Researcher: The target is a RidA family protein, with this sequence: MIERQQTKQRMSRIVKHNGTIYLCGQVCADATKDITEQTQTMLDKVDELLIEAGSSRTSILSATIYVKSMAEHFAAMNAVWDAWIPEGHAPARACVEASMAREALLVEISVIAAEN

The starting design is a 65-residue minibinder: RLNLEEKIRRAVELFFEDADTRFRKLREKGGATDADVAAVERYMAKRAESLVASIRRMIERHRSQ

Where does it sit?

Modeller: Its two helices lie against an acidic target helix. From binder helix 2, K46 pairs with target E37, R47 with D44, and both R57 and R61 with E48. From helix 1, K7 and R10 rest against target I51. Both chains have an R57, so I specify which I mean. All the structures and effects here are computed predictions, and real binding may differ.

Researcher: What happens with K46E and R57Q together?

Modeller: That mutant is predicted to bind far more weakly. Binder K46 and R57 form salt bridges with target E37 and E48, and the mutant has no reliable placement. Reversing one positive charge and removing another probably suits this acidic surface poorly, though their effects cannot be separated. The start remains our reference, the best design so far.

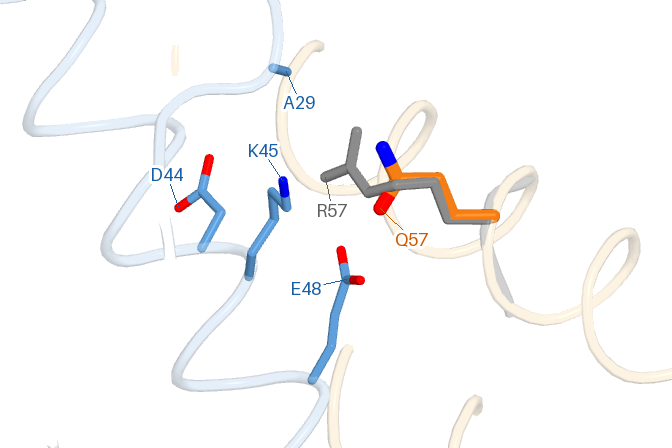
R57Q overlaid on the reference pose near target D44, K45 and E48, with the old side chain gray, the new one orange and target residues blue. The close-ups each come from a single predicted structure, whose polar contacts are dashed; some don't hold up in repeat predictions, and the text doesn't count them.

Researcher: And R57G with R61S?

Modeller: The pair is predicted to be very harmful. Both binder arginines reach target E48 in the reference, and without them no dependable pose emerges. Glycine and serine lack their charge and reach, and glycine may also loosen helix 2.

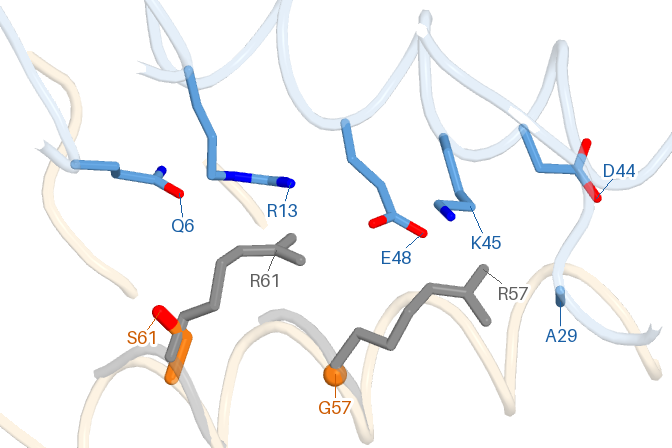
R57G and R61S overlaid on the reference pose, near target Q6, R13, K45 and E48.

Researcher: What does A11L do?

Modeller: It is predicted to improve binding greatly. Alanine on helix 1 only grazes target I51, whereas leucine packs against it, probably filling a hydrophobic gap. Binder R57, M58 and R61 also gain contacts with target K45, E52 and Q6 respectively, although S50 loses its hydrogen bond to target D44. This mutant becomes the reference.

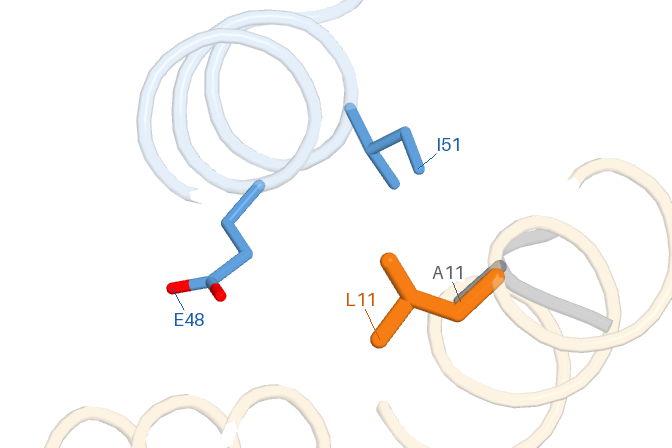
A11L beside target E48 and I51.

Researcher: How about S54N with Q65T?

Modeller: Together they are predicted to impair binding severely. S54, on helix 2, hydrogen-bonds to target E48; asparagine still touches E48 but bonds to the backbone of D44 instead. At the binder's tail, threonine gives up faint contacts with target Q6 and E52. I suspect the redirected hydrogen bond, but neither substitution is tested alone.

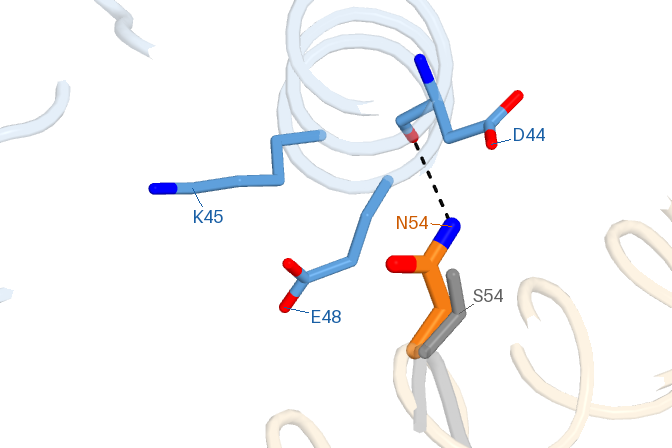
S54N beside target D44, K45 and E48.

Researcher: What about R47Y?

Modeller: Much weaker binding is predicted. This helix 2 arginine lies against target Q40 and forms a salt bridge with D44. Tyrosine merely brushes target R57, and the binder sits differently, which suggests the charge pair helps anchor it.

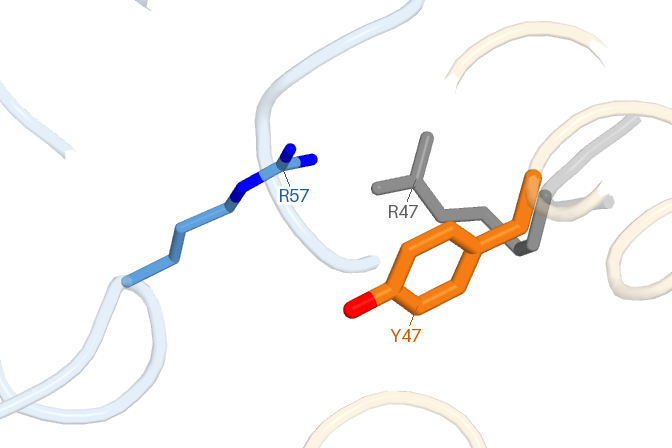
R47Y near target R57, with the old binder overlaid on the new pose.

Researcher: And R61I?

Modeller: It is predicted to be harmless, with no real gain. Isoleucine keeps the contact with target Q6 but loses the salt bridge to E48. That bridge seems dispensable, perhaps because binder R57 also pairs with E48. Binder D18 picks up a bridge to target R57, which may compensate too. The reference stays.

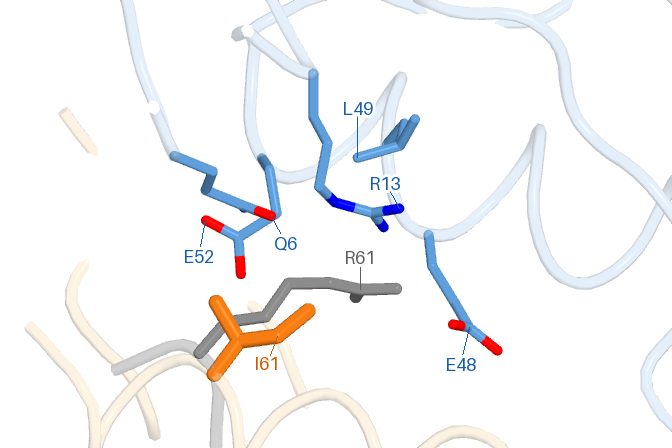
R61I among target Q6, R13, E48 and E52.

Researcher: How does M58Y fare?

Modeller: Predicted binding is about the same, so it is not kept. Like methionine, tyrosine lies against target E48 and E52, and it adds a hydrogen bond to the E48 backbone. Losses elsewhere, including binder R61's salt bridge to E48, may offset that.

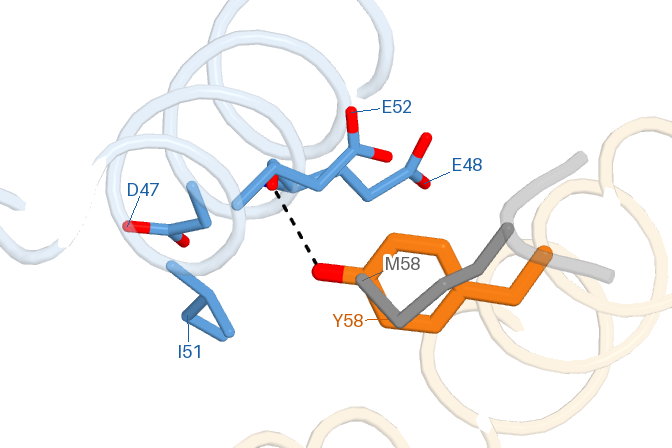
M58Y beside target D47, E48, I51 and E52.

Researcher: What does A35E do?

Modeller: It is predicted to be neutral, and is also left behind. Neither side chain at this helix 2 position makes lasting contact with the target, which probably explains why the added negative charge is tolerated.

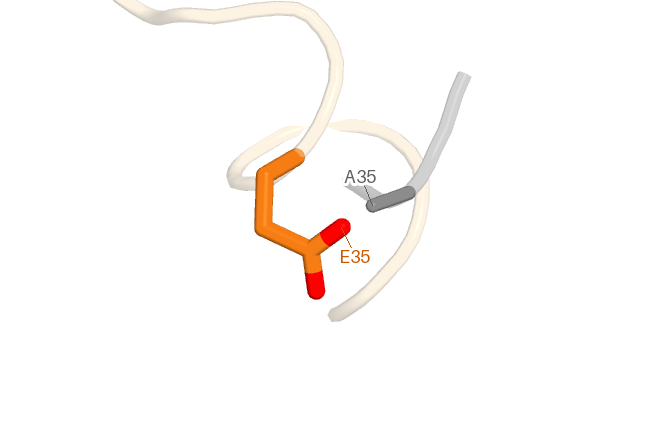
A35E, with no target residue close enough to draw.

Researcher: What about N3S with K46I?

Modeller: This mutant is predicted to bind more tightly. Binder position 3, in a loop, has no stable target contact either way. At 46, the salt bridge to target E37 gives way to isoleucine packing against E37 and Q40, while binder R42 takes over the pairing with E37. Adding packing while preserving a charge pair is a plausible explanation, though the substitutions are not separated. Both join A11L in the new reference.

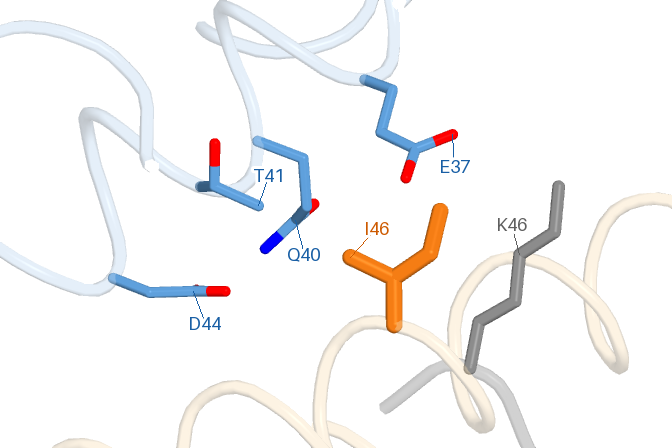
K46I beside target E37, Q40, T41 and D44.

Researcher: And R42H?

Modeller: That is predicted to be harmful. From helix 2, arginine bridges to target D34 and E37, whereas the shorter, mostly neutral histidine holds no target contact. Binder Y43 also loses its packing against Q40, and I46 against E37, so the arginine may steady this end of the interface.

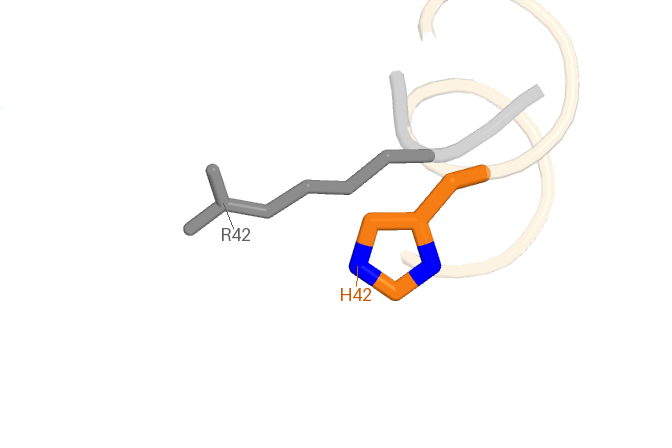
R42H with the old binder overlaid on the new pose and no target residue near enough to draw.

Researcher: How about D18V?

Modeller: It is predicted to impair binding sharply. D18, on helix 1, forms a salt bridge with target R57 while sitting near the like charge of target D47. Valine engages neither, and binder M58 loses contact with target I51. The bridge appears to be worth more than relief from the repulsion.

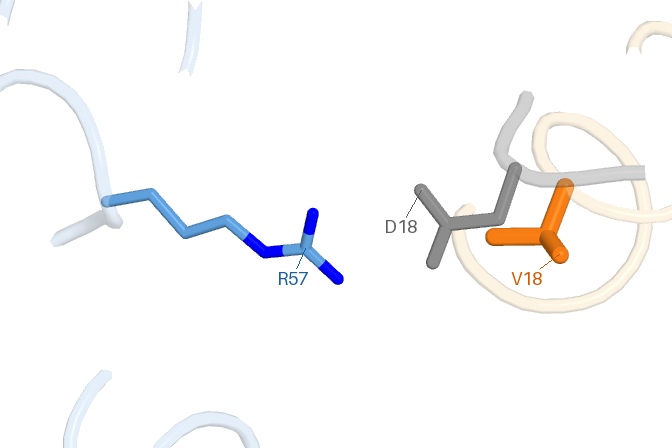
D18V beside target R57.

Researcher: What happens with L14Y and R61F?

Modeller: Binding is predicted to be essentially unchanged. On helix 1, tyrosine keeps leucine's contacts with target D47 and R57, adds I51, and hydrogen-bonds to the backbone of target R57. Phenylalanine at 61 still touches target Q6, but gives up the hydrogen bond to it and the salt bridges to E48 and E52, while removing a like charge near target R13. Gains and losses may cancel, and the reference stands.

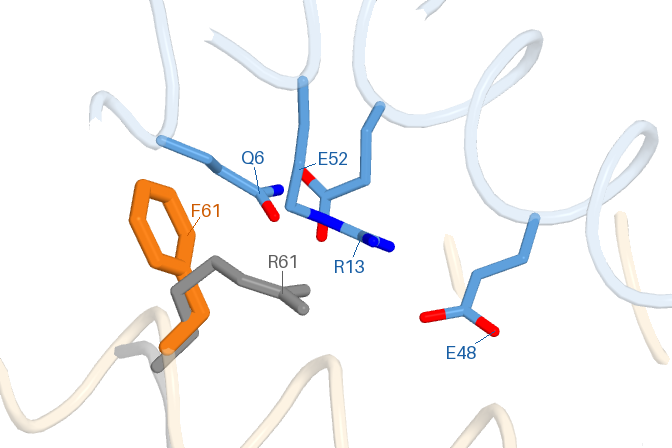
R61F among target Q6, R13, E48 and E52.

Researcher: What does R47Y do in the current reference?

Modeller: Here too it is predicted to be very harmful. Arginine pairs with target D44, despite lying near the positive target R57, and with tyrosine the binder cannot be placed with confidence. The changes carried forward apparently do not make that pairing expendable.

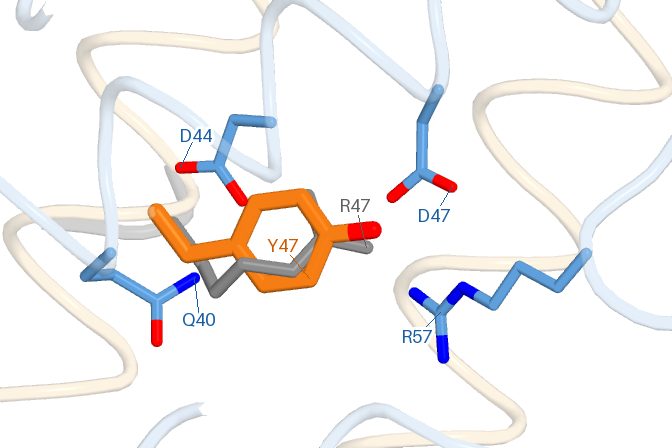
R47Y overlaid on the reference pose, near target Q40, D44, D47 and R57.

Researcher: And R22S with R47M?

Modeller: That mutant is predicted to bind far more weakly, and its pose is uncertain. R22, on helix 1, only skims target Q40 and A83 in the reference, so the missing bridge from binder R47 to D44 is the likelier cause. Methionine is long and flexible but uncharged. This fits both tyrosine results, although R22S could contribute.

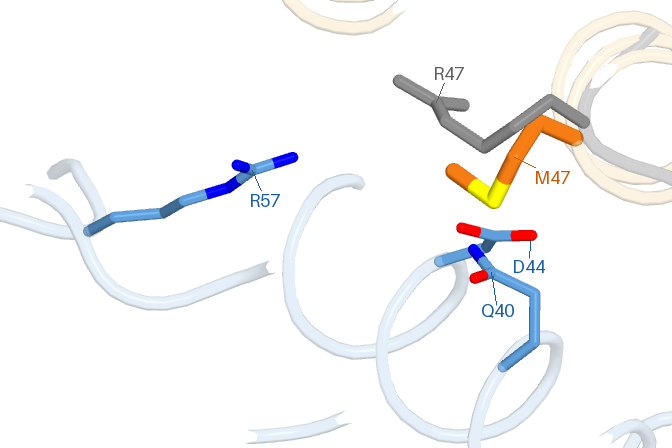
R47M overlaid on the reference pose, near target Q40, D44 and R57.

Researcher: How about D18L with R22K?

Modeller: They are predicted to impair binding. Leucine just grazes target R57, where aspartate makes a salt bridge, and lysine loses binder R22's faint contacts with target Q40 and A83. The lost bridge is again a reasonable suspect. The contacts do not clearly explain why the penalty is smaller than with D18V.

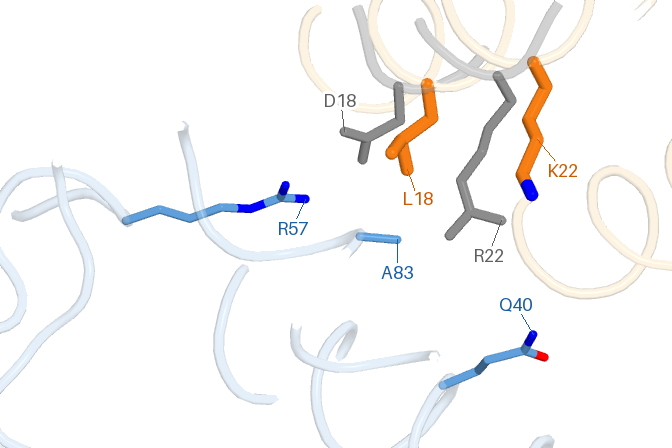
D18L and R22K near target Q40, R57 and A83.

Researcher: What about R57Y on the binder?

Modeller: It is predicted to be strongly harmful. Arginine lies along target E48 and pairs with its charge, whereas tyrosine rests against target A29 and K45. Binder S54 also loses its hydrogen bond and packing with E48, and R42 its bridge to E37, so the disturbance seems to spread along helix 2.

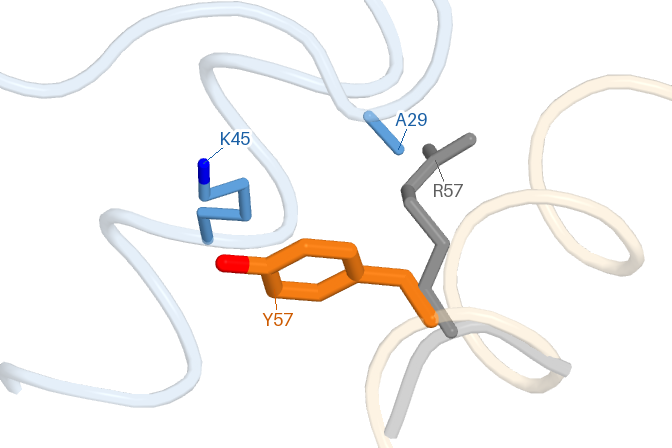
Binder R57Y near target A29 and K45, with the old binder overlaid on the new pose.

Researcher: Which design is best overall?

Modeller: The one carrying N3S, A11L and K46I, which is predicted to bind far more tightly than the start, with a confidently modelled interface. Its sequence is: RLSLEEKIRRLVELFFEDADTRFRKLREKGGATDADVAAVERYMAIRAESLVASIRRMIERHRSQ

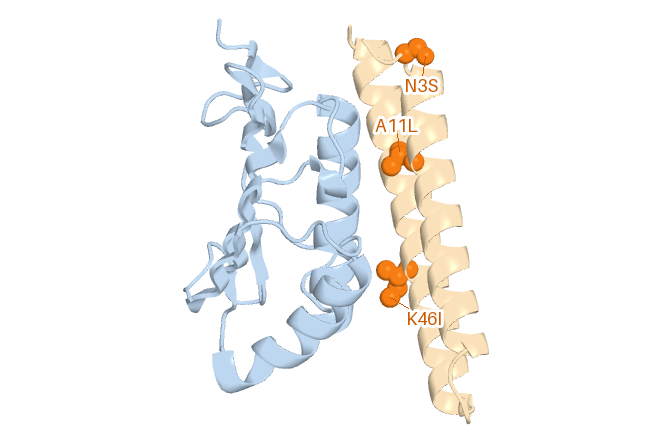
The whole final complex, with the target pale blue, the binder pale orange and the side chains changed by N3S, A11L and K46I as orange spheres.

Researcher: So what does this target want from a binder?

Modeller: The predictions favor arginines along helix 2 facing the target's acids: binder R42 at D34 and E37, R47 at D44, and R57 at E48. On helix 1 they favor aspartate at 18, opposite target R57, and a hydrophobic side chain larger than alanine at 11, where leucine meets target I51. Isoleucine at binder position 46 and a small hydrogen-bonding serine at 54 also look suitable, though that evidence comes from paired substitutions.

Binder positions 35, 58 and 61 tolerate some change, as 14 may, but extra contacts there do not necessarily improve predicted binding. The predictions argue against trading the charged side chains at 18, 42, 47 or 57 for neutral ones, even bulky ones that can find something else to touch.